Scientist: What surface does this minibinder cover? The target is a TfoX/Sxy family transcriptional regulator of competence genes from Cocleimonas, possibly just one domain.

Target: MSVSAEYLAYIQDLLCDVPDVSVKAFFGGKSLRSRYRVSPEGEYQEQLEEIQFAMIIDDVLYFVVDDQSRPKYETLGMTPFEYEKKTGTVKVRKFYTAPESCFEDQDVMHEWAKEALQAASRSQ

Starting binder: QSEEERFLERLRANIGRFPSDEEVMRVLDAFLERLRRRAGGRVSREWLRIYGLLRPRVFQIIAAAQ

A model of the two together, with the target as the first chain:
């Protein structure tokens, strides 16, 4: 059973405190992007280019991680995005499942999304 | 203990008995459909919260069984 339109709207609502979130078609799903970066000090800074901080594939929300942020996800038991190809399972370690607490508390969702945007900002 | 926690507990205990991932996903879909029918058939905000919690957990259980 697919609820992709309702699910996307639900995720966008939960992300209301992230500035300037836009959605772009992304291979197999949706890319979530912002024209704001997050500084090392945790401040939103407007810029010209959009940064992808998340994606939705098969109605699962994933956040961008880097080597600095990934351990926190793994400690919580979150896992990377995986897909099958003829040579086996590929793990895409740039994207980890959003922690479950994000769906229980919008402020928690915002904090994790902001950290994802910060991780994406470090890779610019 | 919530219904979704009981569902996941049963799934973990029985994951090795499923013939395919498609069958696991059908069981998840059936559970979610029962919840929706009890709410009058609506895709409510609470239903969406449960949907978002369960899908990634089921994928993790499947992956761990492989």
């Amino acid at each position: 059973m697919s609820v992709s339109a309702e699910y996307l709207a639900y995720i966008q609502d939960l992300l209301c405190d992230v500035p300037d979130v836009s959605v772009k078609a992304f291979f197999g799903g949706k890319s979530l992007r912002s024209r704001y970066r997050v500084s090392p000090e945790g401040e939103y800074q407007e810029q010209l280019e959009e940064i992808q901080f998340a994606m939705i594939i098969d109605d699962v929300l994933y956040f961008v991680v880097d080597d600095q942020s990934r351990p926190k996800y793994e400690t919580l038991g979150m896992t990377p995005f995986e897909y099958e190809k003829k040579t086996g399972t590929v793990k895409v370690r740039k994207f980890y499942t959003a922690p479950e607490s994000c769906f229980e508390d919008q402020d928690v969702m915002h904090e994790w999304a902001k950290e994802a945007l910060q991780a994406a900002s470090r890779s610019q | 203990q919530s219904e979704e926690e009981r569902f996941l507990e049963r799934l973990r205990a029985n994951i090795g008995r499923f013939p395919s991932d498609e069958e696991v996903m059908r069981v998840l879909d059936a559970f979610l459909e029962r919840l929706r029918r009890r709410a009058g058939g609506r895709v409510s905000r609470e239903w969406l919260r449960i949907y978002g919690l369960l899908r990634p957990r089921v994928f993790q259980i499947i992956a761990a069984a492989q």

Colleague: It covers the target's N-terminal end, a helical face bearing Tyr7, Tyr10 and Asp13, the stretch from Asp58 to Val60, and a helix bearing Glu100 and Phe103. The binder mainly uses its third helix. All structures and effects on binding here come from computation, not experiment.

Scientist: The first step changes the binder's aspartate 29 to leucine, glutamate 33 to valine and arginine 49 to tyrosine. What do the originals touch?

Colleague: Asp29 has no steady partner, Glu33 rests on the target's Met1, and Arg49 on its Phe103. Predicted affinity decreases, and the binder has no reliable placement. No single edit can be blamed.

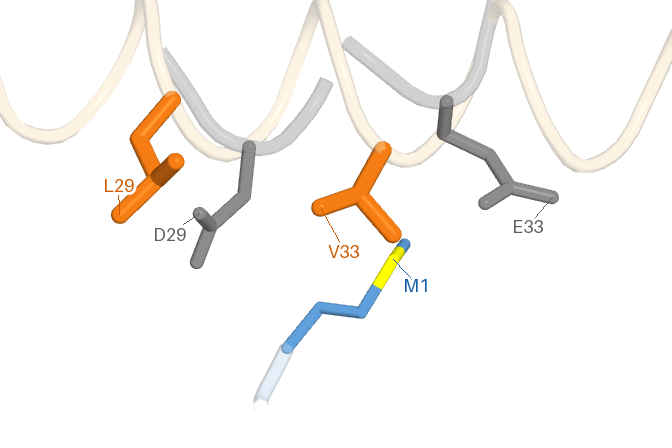
Glutamate 33 to valine and aspartate 29 to leucine near target Met1, overlaid on the earlier pose, with old side chains gray, new ones orange and target residues blue. Throughout, dashed lines are the polar contacts of just the one model drawn; the description keeps to bonds found in a majority of the models.

Scientist: What about arginine 36 to methionine, valine 43 to arginine and arginine 45 to phenylalanine?

Colleague: Arg36 meets target Met1, Val43 meets Glu6, and Arg45 lies against Tyr10 while salt-bridging Asp13. The set is computed to be unfavorable, leaving the pose uncertain. Phenylalanine cannot form that salt bridge, which may contribute.

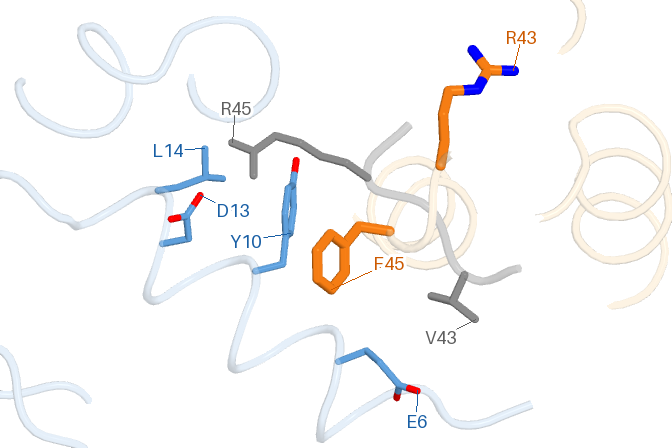
Arginine 45 to phenylalanine and valine 43 to arginine, overlaid on the earlier pose beside target Glu6, Tyr10 and Asp13.

Scientist: And arginine 36 to valine alone?

Colleague: That replaces a second-helix contact with target Met1. Predicted affinity decreases, with no dependable pose. Valine branches next to the backbone and may suit this helix poorly.

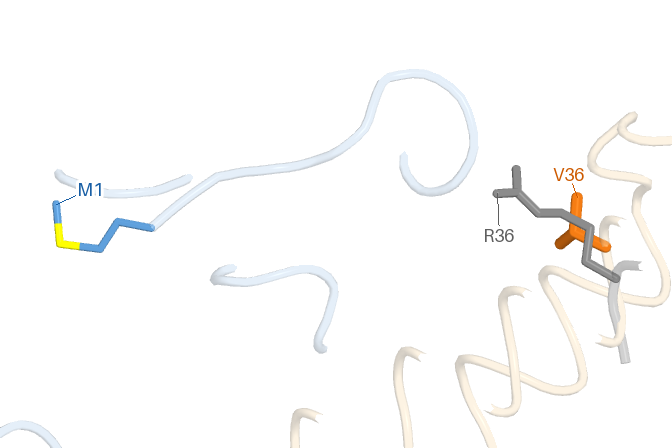
Arginine 36 to valine near target Met1.

Scientist: Suppose we combine valine 43 to arginine, tryptophan 47 to valine and leucine 48 to valine?

Colleague: Val43 touches target Glu6, Trp47 covers Met1 and Val3, and Leu48 contacts Glu6, Tyr7 and Tyr10. This step is computed to be unfavorable, and the docking is unresolved. Shrinking two hydrophobic side chains could leave gaps.

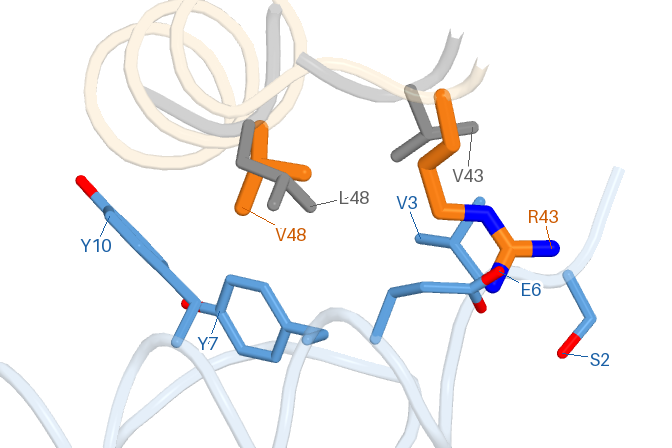
Leucine 48 to valine and valine 43 to arginine, overlaid on the earlier pose near target Glu6, Tyr7 and Tyr10.

Scientist: How about leucine 48 to asparagine, leucine 53 to glutamine and alanine 63 to glycine?

Colleague: Leu48 sits by those target tyrosines, Leu53 against Glu100 and Phe103, and Ala63 has no regular contact. Predicted affinity decreases, without a trustworthy pose. Polar amides may cover the aromatic rings poorly, and glycine can loosen a helix.

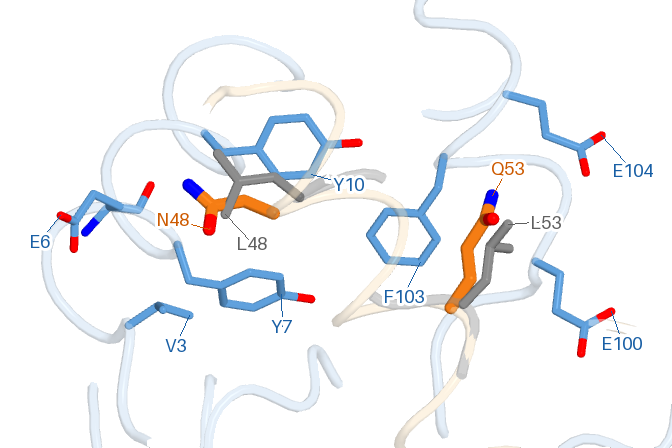
Leucine 48 to asparagine and leucine 53 to glutamine, overlaid on the earlier pose near target Tyr7, Tyr10, Glu100 and Phe103.

Scientist: What does arginine 57 to glutamine do?

Colleague: Arg57 lies along target Glu100 and forms a salt bridge with it. The edit is computed to be unfavorable, and no convincing pose emerges. Glutamine is shorter and neutral, so the charge pairing probably matters.

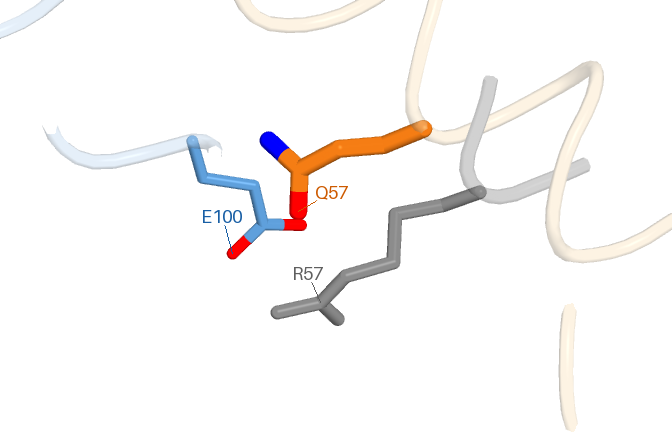
Arginine 57 to glutamine beside target Glu100.

Scientist: And valine 43 to lysine?

Colleague: Val43, in a loop, leans on target Glu6. Predicted affinity is essentially unchanged, so the starting design stays. Lysine still touches Glu6 without a salt bridge, while the binder's Leu48 loses its Glu6 contact. A nearby opposite charge apparently guarantees nothing.

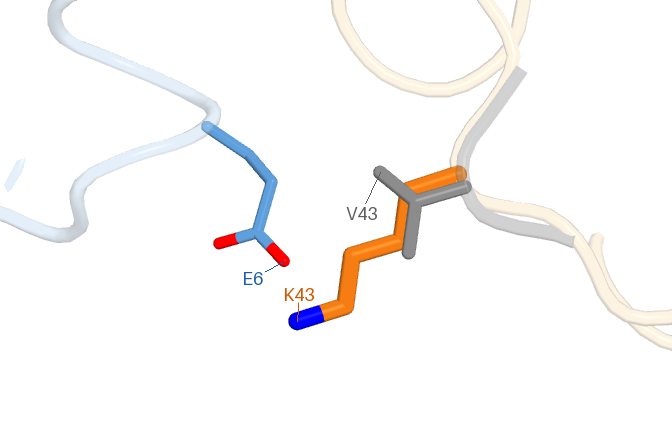
Valine 43 to lysine beside target Glu6.

Scientist: What happens with leucine 48 to isoleucine?

Colleague: Leu48 fits against target Glu6, Tyr7 and Tyr10. Predicted affinity decreases, and the placement becomes unreliable. The two residues are isomers, so leucine's shape or greater helix preference likely counts.

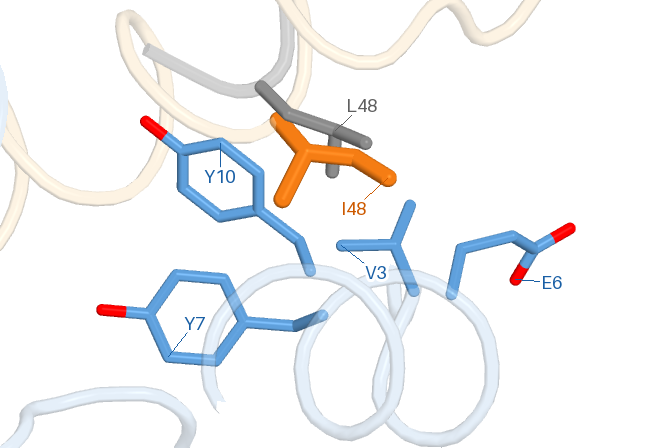
Leucine 48 to isoleucine, overlaid on the earlier pose near target Glu6, Tyr7 and Tyr10.

Scientist: What about glutamine 1 to methionine, at the binder's tip?

Colleague: Gln1 has no lasting contact with the target. The edit is computed to be favorable and is carried forward. Methionine has none either, so the contacts do not explain the gain.

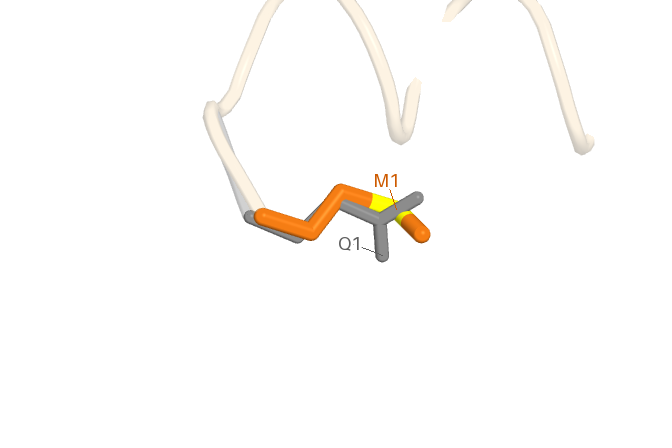
Glutamine 1 to methionine, with no target residue close enough to draw.

Scientist: From there, take glycine 52 to isoleucine, leucine 53 to isoleucine and proline 56 to isoleucine.

Colleague: Gly52 only grazes target Tyr7, Leu53 touches Glu100 and Phe103, and Pro56 touches Val60 and Thr97. Predicted affinity increases greatly, making this the best design so far. Ile52 reaches Tyr7, Tyr10 and Phe103, Ile53 meets Glu100 and Glu104, and Ile56 meets Glu100 and Phe103. The binder's Leu48 and Tyr51 let go of Tyr7, and Arg49 of Phe103. Fuller aromatic packing and a helix freed of glycine and proline are plausible reasons, but the credit belongs to the set.

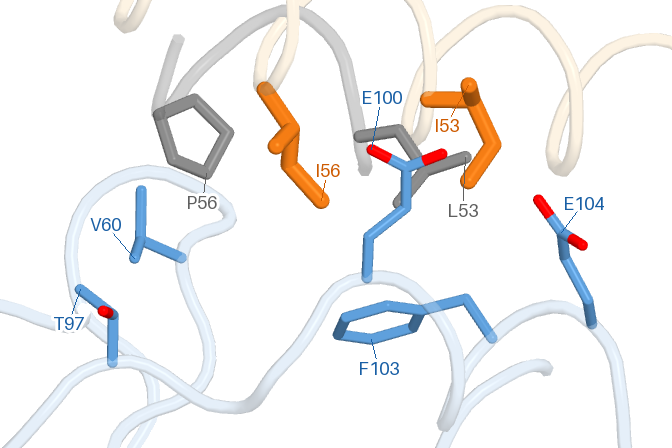
Leucine 53 to isoleucine and proline 56 to isoleucine near target Val60, Thr97, Glu100, Phe103 and Glu104.

Scientist: Then isoleucine 56 to valine?

Colleague: Ile56 rests on target Glu100 and Phe103. Against the best design so far, predicted affinity decreases sharply. Valine keeps both partners, while the binder's Gln60 gains target Met78 and its Val43 loses Val3. One carbon fewer may loosen the fit and shift the binder.

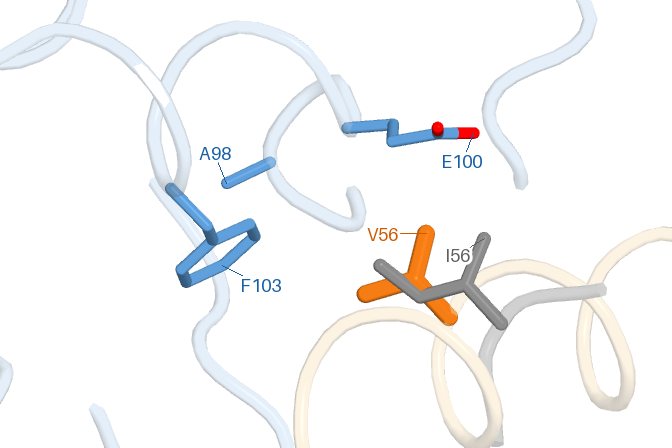
Isoleucine 56 to valine near target Ala98, Glu100 and Phe103.

Scientist: How does tyrosine 51 to glutamine fare?

Colleague: Tyr51 lies against target Val3 and Asp59 and hydrogen-bonds to Asp59. The edit is computed to be strongly unfavorable, with no settled pose. Glutamine can hydrogen-bond too, but probably lacks the ring's reach and packing surface.

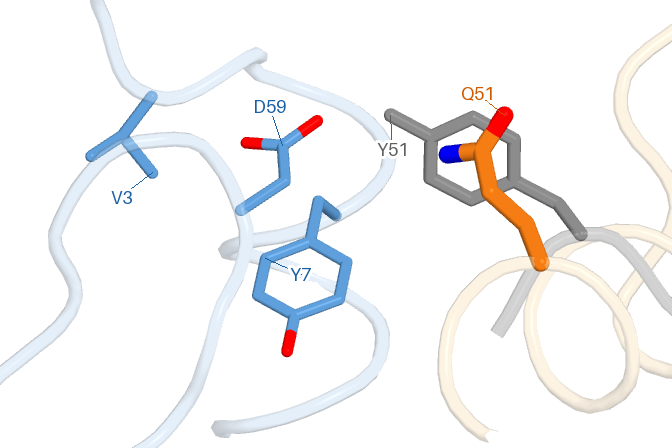
Tyrosine 51 to glutamine near target Val3, Tyr7 and Asp59.

Scientist: And tyrosine 51 to aspartate, arginine 55 to lysine and isoleucine 56 to serine?

Colleague: Tyr51 bonds to target Asp59, Arg55 hydrogen-bonds to the Asp58 backbone, and Ile56 covers Glu100 and Phe103. Predicted affinity decreases steeply, and the pose is doubtful. Aspartate may repel Asp59 and serine offers little packing, though their effects cannot be separated from lysine's.

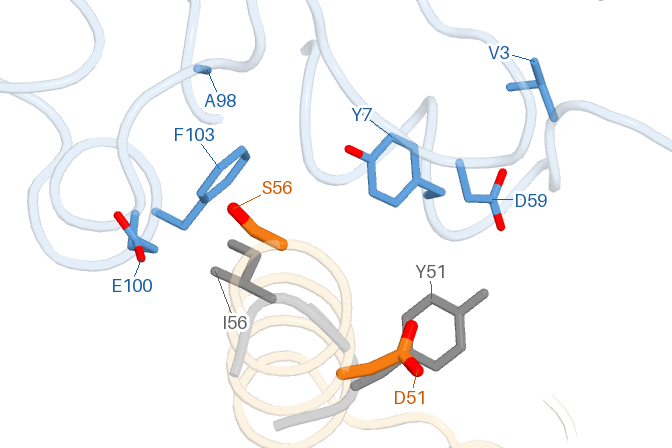
Tyrosine 51 to aspartate and isoleucine 56 to serine near target Val3, Asp59, Glu100 and Phe103.

Scientist: What of arginine 45 to serine, arginine 55 to proline and phenylalanine 59 to isoleucine?

Colleague: Arg45 engages target Tyr10 and Asp13, Arg55 the Asp58 backbone, and Phe59 Val60. Together the edits are computed to be highly unfavorable. Ser45 has no steady partner, Pro55 just brushes Val60, and Ile59 retains it. New contacts with target Met78 and Thr79 appear, while the binder's Val43, Leu48 and Ile56 each lose one. The missing polar links and a proline in the helix could both contribute.

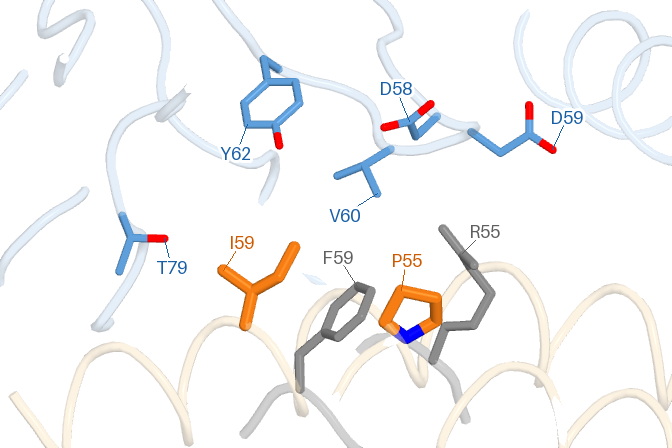
Phenylalanine 59 to isoleucine and arginine 55 to proline near target Asp58, Asp59 and Val60.

Scientist: What about arginine 36 to methionine on its own?

Colleague: Arg36 now only skims target Met1. Predicted affinity increases, and the edit is kept. Methionine's contact is just as faint, but the binder's Glu33 comes to rest on Met1. An unbranched, helix-friendly side chain may help indirectly. This edit was also in an unfavorable trio on the starting design, so a group's result need not describe each member.

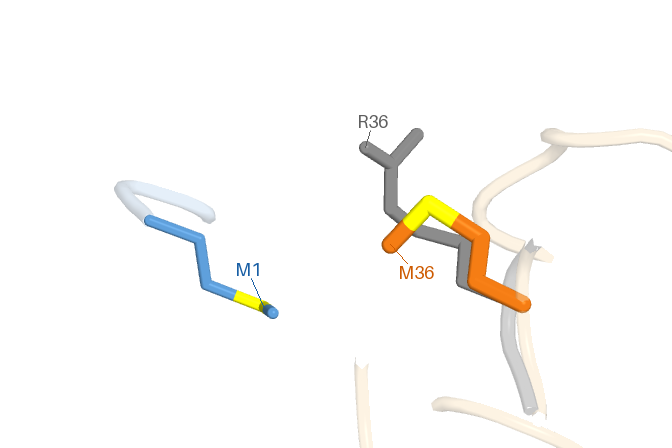
Arginine 36 to methionine near target Met1.

Scientist: And aspartate 29 to tyrosine, tryptophan 47 to isoleucine and arginine 55 to tyrosine?

Colleague: Asp29 hardly reaches target Met1, Trp47 covers Met1 and Val3, and Arg55 bonds to the Asp58 backbone. Predicted affinity decreases greatly, with no credible pose. Losing the broad tryptophan ring or arginine's hydrogen bond might be responsible.

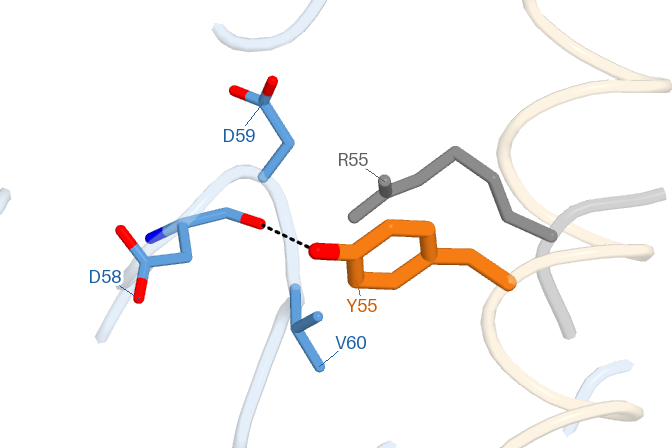
Arginine 55 to tyrosine, overlaid on the earlier pose near target Asp58, Asp59 and Val60.

Scientist: Which design is best overall?

Colleague: The one carrying Met1, Met36, Ile52, Ile53 and Ile56. Its modelled interface is confident, and its predicted affinity is far above the start's.

Final binder: MSEEERFLERLRANIGRFPSDEEVMRVLDAFLERLMRRAGGRVSREWLRIYIILRIRVFQIIAAAQ

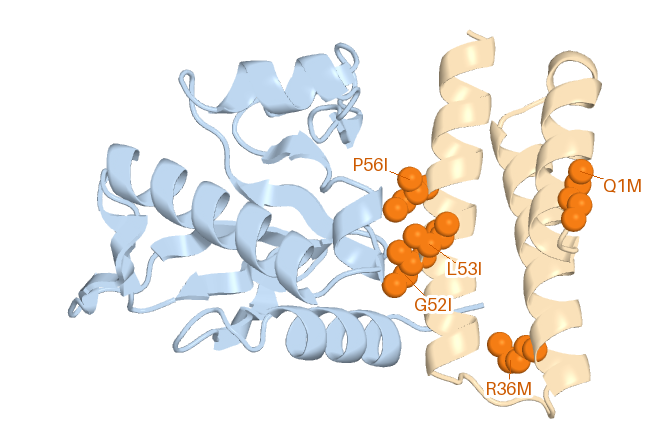
The final complex, with the target pale blue, the binder pale orange and side chains differing from the start as orange spheres.

Scientist: So what does this target want?

Colleague: The predictions favor a hydrophobic third-helix face, with Leu48 on the target's Tyr10 and isoleucines at 52, 53 and 56 spanning its Tyr7, Tyr10, Glu100, Phe103 and Glu104. Around that, they favor Tyr51 bonded to target Asp59 and Arg57 paired with Glu100. The binder also keeps Arg45 at Asp13, Arg55 at the Asp58 backbone, Trp47 over Met1 and Val3, and Phe59 on Val60, though these were only changed in groups. Methionine is favored at binder positions 1 and 36, for less clear reasons. The predictions argue against valine at 36, isoleucine at 48, shortening Ile56, removing Tyr51's ring or neutralizing Arg57.